# Mutational analysis of a minibinder against a phage tail protein

Target, a phage tail protein from Pseudomonadota (possibly a single domain): MIISFSPVRMEERLTLEVDGDVVVINGAPFDFTPLPEGATLPREAILSDWFPGDVERVDGELSLTVRLPHGANAPEATRFPSQATVTANGIVDLPAYDVELKAEPEVQQ

Starting minibinder, 73 residues: SAREEARARAADVARRLRSQLRPGVPADLRFRFRMVDDDGVERDFTISVSMLPDDGRIWVRDDDDDELIEVDV

Here is the predicted structure of the unmutated complex.
């Protein structure tokens, strides 16, 4: 599964899990197993705002986009996220929602 | 025939996806199926499906056969 991310400033957080061709958004499953090779599911038809792009299957790989929430102080990796190639089931590691705003530790060296 | 089977599979896929589609928004889906004819020959079919998920009706067309077939869900 190939997942692209669309970064967005929002308060709701994302927990993204993959199980085969099922994409689980905050515990809500979206099963794309029925989508055949070369098919495209237009984004306007998908019953969720978490998918801002079309869902398609190309060369056996499901390809889709998910909104990526971030805070006011999101790091560069979250504001310009890399595409994820997901081959294992489970929770997908996501870029940090925000950076810690604490003062930087002083280095004595 | 392989063509009829491809249309039936496209309709089945559309039915399986319906719960994930917005009610009242027309969904135009395009499927490509590789099927094996009775002769053992692999053929590619491009099937277009138009559906209204809240209506439960599905229209299926083979891009090569310009015939629109309504299928109840």
């Amino acid at each position: 599964m190939i997942i692209s991310f669309s970064p967005v400033r929002m308060e709701e957080r994302l927990t993204l899990e993959v199980d085969g061709d099922v994409v689980v958004i905050n515990g809500a499953p979206f099963d794309f197993t029925p989508l055949p090779e070369g098919a495209t599911l237009p984004r306007e038809a998908i019953l969720s705002d978490w998918f801002p792009g079309d869902v398609e299957r190309v060369d056996g790989e499901l390809s889709l986009t998910v909104r990526l929430p971030h805070g006011a102080n999101a790091p560069e990796a979250t504001r310009f996220p890399s595409q994820a190639t997901v081959t294992a089931n489970g929770i997908v590691d996501l870029p940090a929602y925000d950076v810690e705003l604490k003062a930087e530790p002083e280095v004595q060296q | 025939s392989a063509r009829e089977e491809a249309r039936a599979r496209a309709a089945d896929v559309a039915r399986r996806l319906r719960s994930q589609l917005r009610p009242g928004v027309p969904a135009d889906l395009r499927f490509r199926f590789r099927m094996v004819d009775d002769d053992g020959v692999e053929r590619d079919f491009t099937i277009s499906v138009s559906m209204l998920p809240d209506d439960g009706r599905i229209w299926v067309r083979d891009d090569d056969d310009d015939e629109l077939i309504e299928v109840d869900v």

The site spans target residues P29 to D49. It is mostly loop, with short strand segments and a helical turn at E44 and A45, and mixes nonpolar residues such as P34, P36, L41 and L47 with acidic ones such as D31 and D49. All structures here are computer models, and all effects on binding are predicted from them rather than measured.

## 1. S19->P + L29->M + L52->I

This design outperforms the starting sequence in silico and becomes the current lead. Whereas the starting binder cannot be placed reliably on the target, M29 in the first strand now rests against target L41. Binder P19, in the helix, grazes target L47, and I52 in the second strand has no consistent partner. Flexible, nonpolar methionine plausibly suits a leucine surface, although this comparison cannot separate the three mutations.

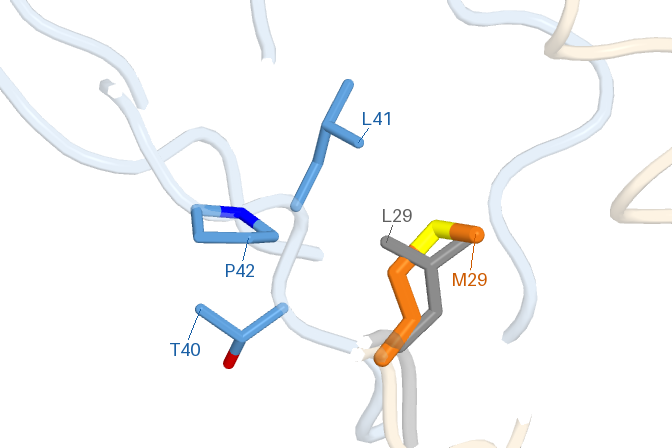
Binder L29->M, with the old side chain in gray, the new one in orange and target T40, L41 and P42 in blue. These views use one predicted model apiece and draw its polar contacts as dashes; the description keeps to bonds found in a majority of the models.

## 2. R22->Y + P23->A

The pair is predicted to impair binding and is dropped. In the lead, binder loop residue R22 lies along target A45, I46 and L47, forms a main-chain hydrogen bond with A45, hydrogen-bonds to the backbone of I46 and S48, and makes a salt bridge with D49. Binder P23 only brushes target L47. The variant has no dependable placement, possibly because tyrosine lacks arginine's charge and multiple donors, or because removing proline loosens the loop.

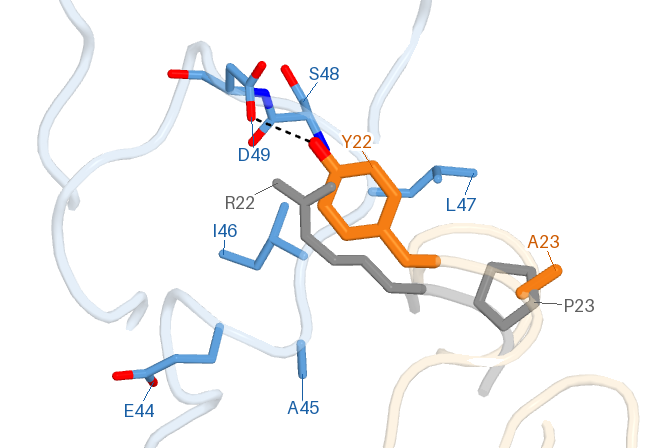
Binder R22->Y + P23->A beside target E44, A45, I46, L47, S48 and D49.

## 3. A2->L + D55->A

Together these mutations are predicted to be beneficial, and both are carried forward. Neither binder position, one in the helix and one in a loop, engages the target consistently before or after. Elsewhere, binder V13 loses its contact with target P34. The contacts do not explain the gain.

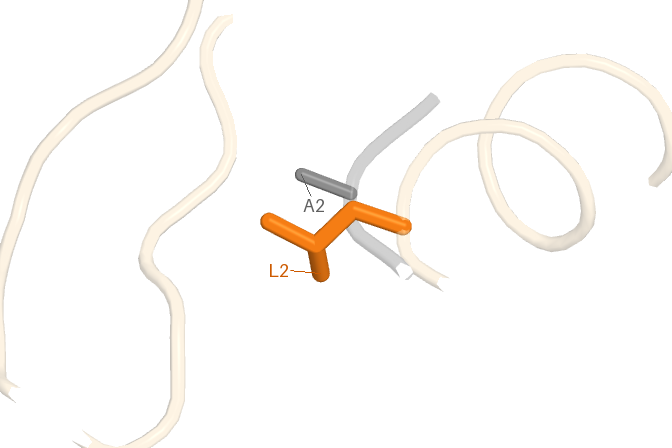
Binder A2->L, with no target residue near enough to draw.

## 4. D28->A

This design underperforms the current lead by a wide margin in silico. Binder D28, in the first strand, only skims target T40 and P42, yet with alanine the complex is no longer modelled with confidence. Such light contacts hardly account for the loss, so the aspartate may matter for the binder's own structure or charge.

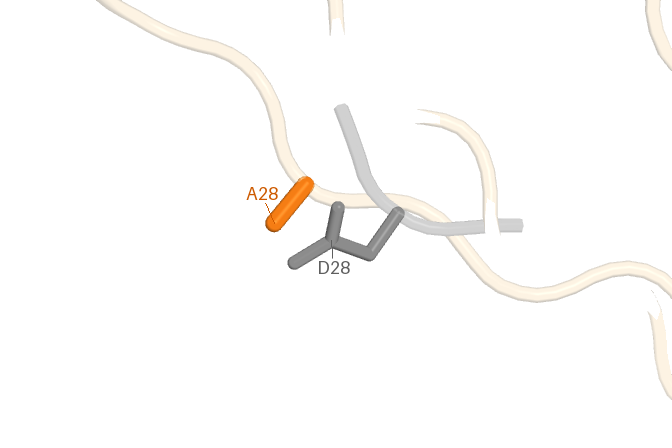
Binder D28->A, with no target residue within drawing range.

## 5. R16->I

Isoleucine at binder position 16 is predicted to be strongly deleterious. Both the old and new side chains sit against target P34, so no lost contact explains the result. The β-branched isoleucine may suit the helix less well, and it removes a positive charge facing an acidic target.

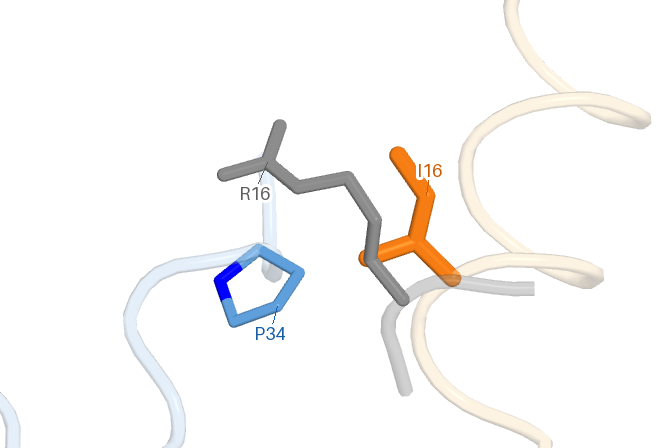
Binder R16->I next to target P34.

## 6. M29->L

Restoring the starting leucine is predicted to impair binding severely. Binder M29 leans on target L41, whereas the revertant has no well-defined binding mode. This isolates one mutation from design 1 and shows that the lead depends on it in the models. Both residues are hydrophobic, so methionine's longer, unbranched shape is the likely advantage.

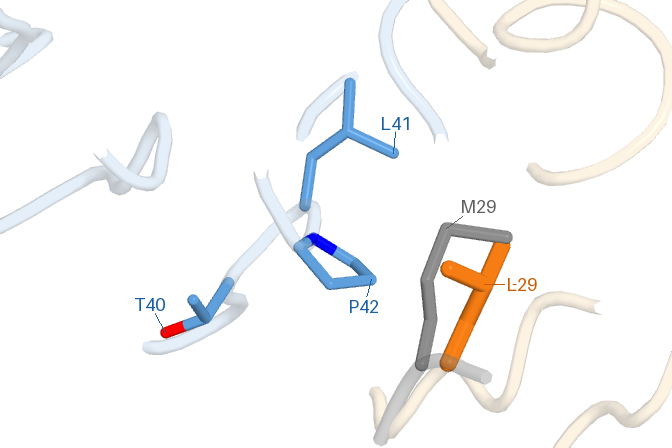
Binder M29->L, superposed on the earlier design's pose, with target T40, L41 and P42.

## 7. V25->A

In silico, this truncation greatly underperforms the lead. Binder loop residue V25 makes glancing contact with target E44 and A45, and the alanine variant cannot be positioned reliably. Valine's bulk may help shape the loop that also carries binder L21 and R22.

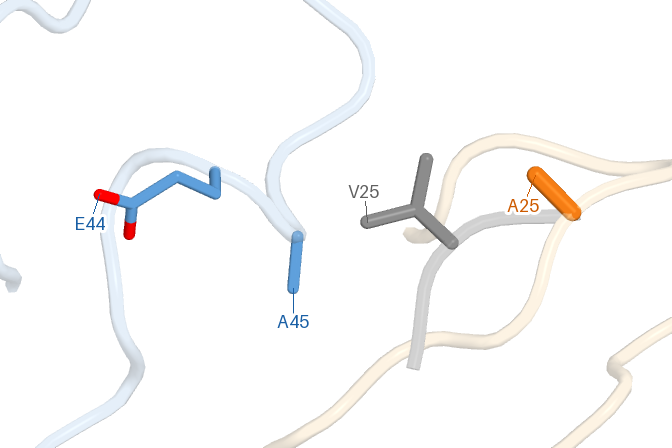
Binder V25->A near target E44 and A45.

## 8. L17->M + A27->V + M29->F

The combination is predicted to be highly deleterious. In the lead, L17 of the binder helix meets target P34, while in the first strand A27 brushes target A45 and M29 covers target L41. The variant's placement is uncertain although all three positions stay nonpolar. This suggests that shape and size matter, but no single mutation can be blamed.

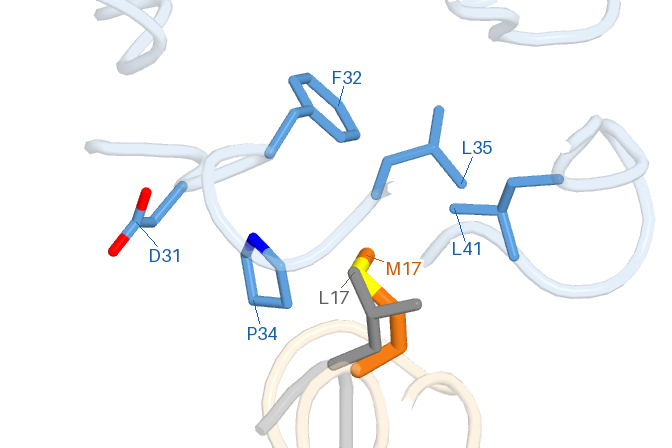
Binder L17->M with target D31, F32, P34, L35 and L41.

## 9. R16->P + L21->Y + R22->K

These mutations are predicted to impair binding substantially. Beforehand, binder R16 contacts target P34, binder L21 nestles against target L41 and A45, and binder R22 reaches from target A45 to D49. Afterwards, no credible arrangement emerges. Proline may disrupt the helix, tyrosine may crowd the nonpolar patch, and lysine keeps the charge without arginine's hydrogen-bonding geometry; any of these could contribute.

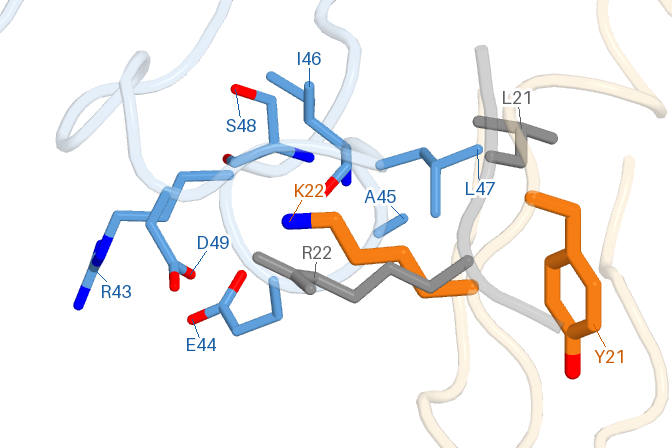
Binder R22->K + L21->Y, overlaid on the earlier design's pose, with target R43, E44, A45, I46, L47, S48 and D49.

## 10. L17->G + R22->Y

This pair underperforms badly in silico. The lead sets binder L17 against target P34 and uses binder R22 for backbone hydrogen bonds and the salt bridge to target D49, while the variant finds no settled position. Glycine removes a packing side chain and tends to destabilize helices. Tyrosine at position 22 again accompanies a loss, though again not in isolation.

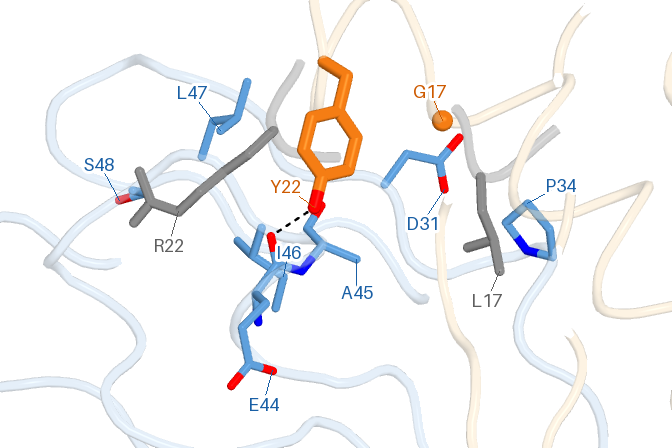
Binder R22->Y + L17->G with target D31, P34, E44, A45, I46, L47 and S48.

## 11. L21->V

Shortening this binder loop residue is predicted to be strongly deleterious. Leucine fits against target L41 and A45, whereas valine makes only marginal contact with those residues and with target L47. The simplest reading is that valine is too short to fill the space.

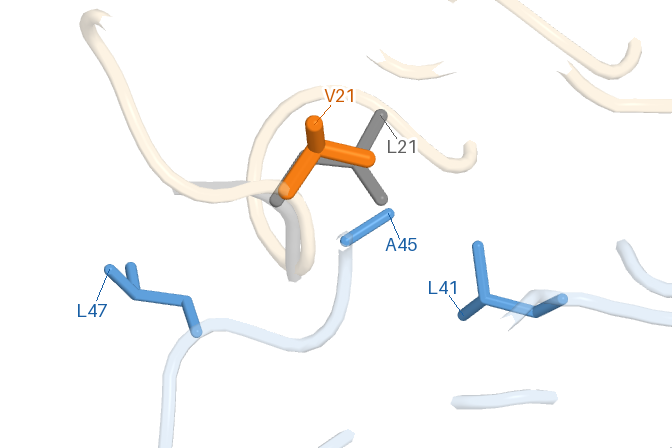
Binder L21->V facing target L41, A45 and L47.

## 12. R30->K

The lysine variant underperforms the current lead in silico. Binder R30, in the first strand, lightly contacts target A39, and lysine just reaches both A39 and T40. These faint contacts offer little explanation, but positive charge alone appears insufficient to replace arginine.

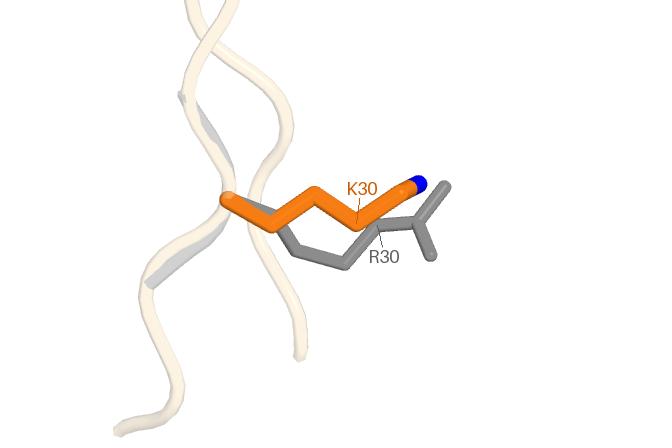
Binder R30->K, with no target residue close enough to show.

## 13. S48->V

Valine at binder position 48 is predicted to impair binding greatly. The serine, in the second strand, has no persistent target partner, yet its replacement leaves the binding mode unresolved. The cause is presumably indirect, perhaps a change in the binder's sheet.

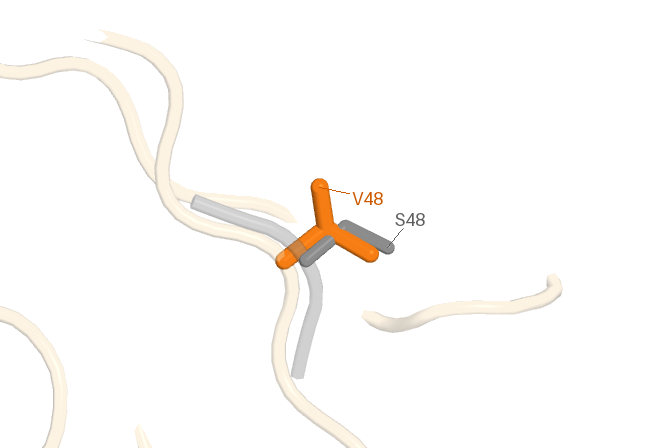
Binder S48->V, placed on the earlier design's pose, with no target residue near enough to draw.

## 14. R22->P + R30->M + F33->L

This design is predicted to be very deleterious, leaving design 3 as the lead. It alters the polar network of binder R22, the light contact of binder R30 with target A39, and the packing of first-strand F33 against target P36. No trustworthy complex results. Proline has neither a backbone NH nor a charge, making it a plausible but unproven cause.

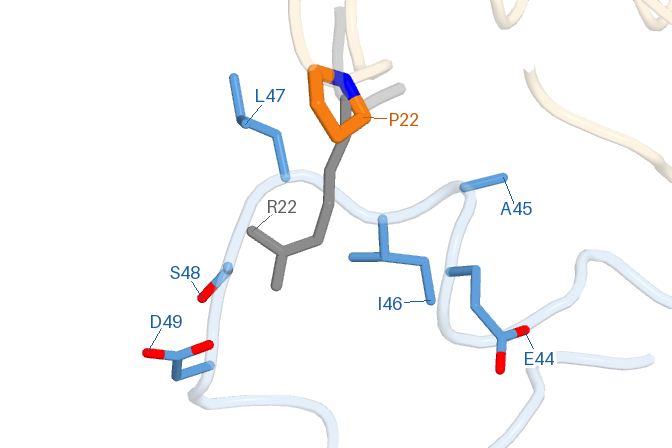
Binder R22->P alongside target E44, A45, I46, L47, S48 and D49.

## 15. D65->T

This mutation is predicted to improve binding and joins the lead. Neither aspartate nor threonine at this binder loop position contacts the target consistently. Removing a negative charge might ease long-range repulsion from the acidic target, although design 4 shows that this is no general rule.

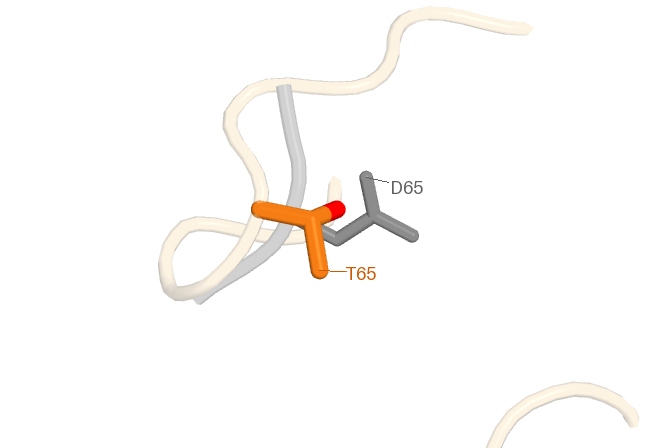
Binder D65->T, with no target residue in drawing range.

## 16. I47->L

With leucine at binder position 47, the design outperforms the current lead in silico and replaces it. This second-strand position forms no lasting target contact with either isomer. The contacts therefore leave the gain unexplained; better packing within the binder is one possibility.

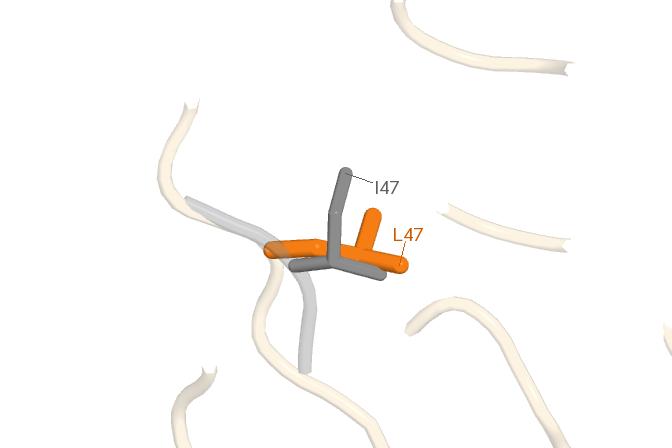
Binder I47->L, with no target residue close enough to appear.

## The final design

Design 16 is the best overall: SLREEARARAADVARRLRPQLRPGVPADMRFRFRMVDDDGVERDFTLSVSMIPDAGRIWVRDDDTDELIEVDV

It carries A2->L + S19->P + L29->M + I47->L + L52->I + D55->A + D65->T, far outperforms the starting sequence in silico, and has a confidently modelled interface.

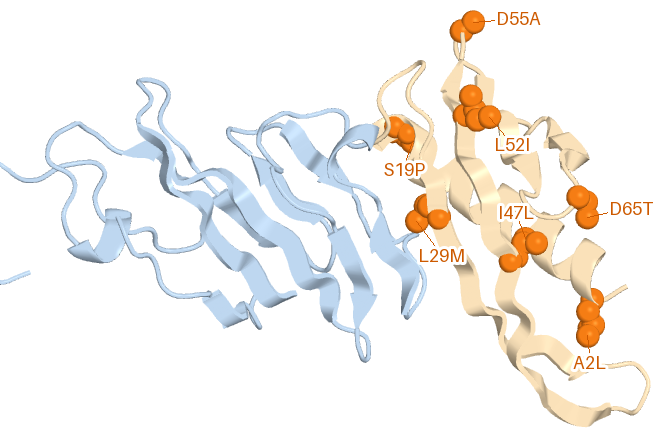
The whole final complex, with the target in pale blue, the binder in pale orange and side chains that differ from the start as orange spheres.

## What the target wants from a binder

The predictions favor close nonpolar coverage of the target's prolines and L41. In the final model, binder R16 and L17 lie against target P34, binder V13 and F31 meet target P36, and F31 also reaches target A39. Binder L21 and M29 share target L41, with L21 extending to target A45. Single mutations favor arginine over isoleucine at 16, leucine over valine at 21 and methionine over leucine at 29, in each case the longer side chain.

Hydrogen-bonding residues complete the modelled interface. Binder Q20 rests on target F30 and D31 and bonds to the backbone of target D31 and L47. Binder R22 runs along target A45 to L47, bonds to the backbone of A45 and I46, and pairs with D49. Every design replacing this arginine underperforms in silico, although each also carries other mutations.

The predictions disfavor trimming binder V25 or D28 to alanine, R30->K, S48->V, and the combinations that put proline at 16 or 22 or glycine at 17. Changes away from the interface can go either way, so the computed results favor trying them while holding the nonpolar contacts and the arginine loop intact.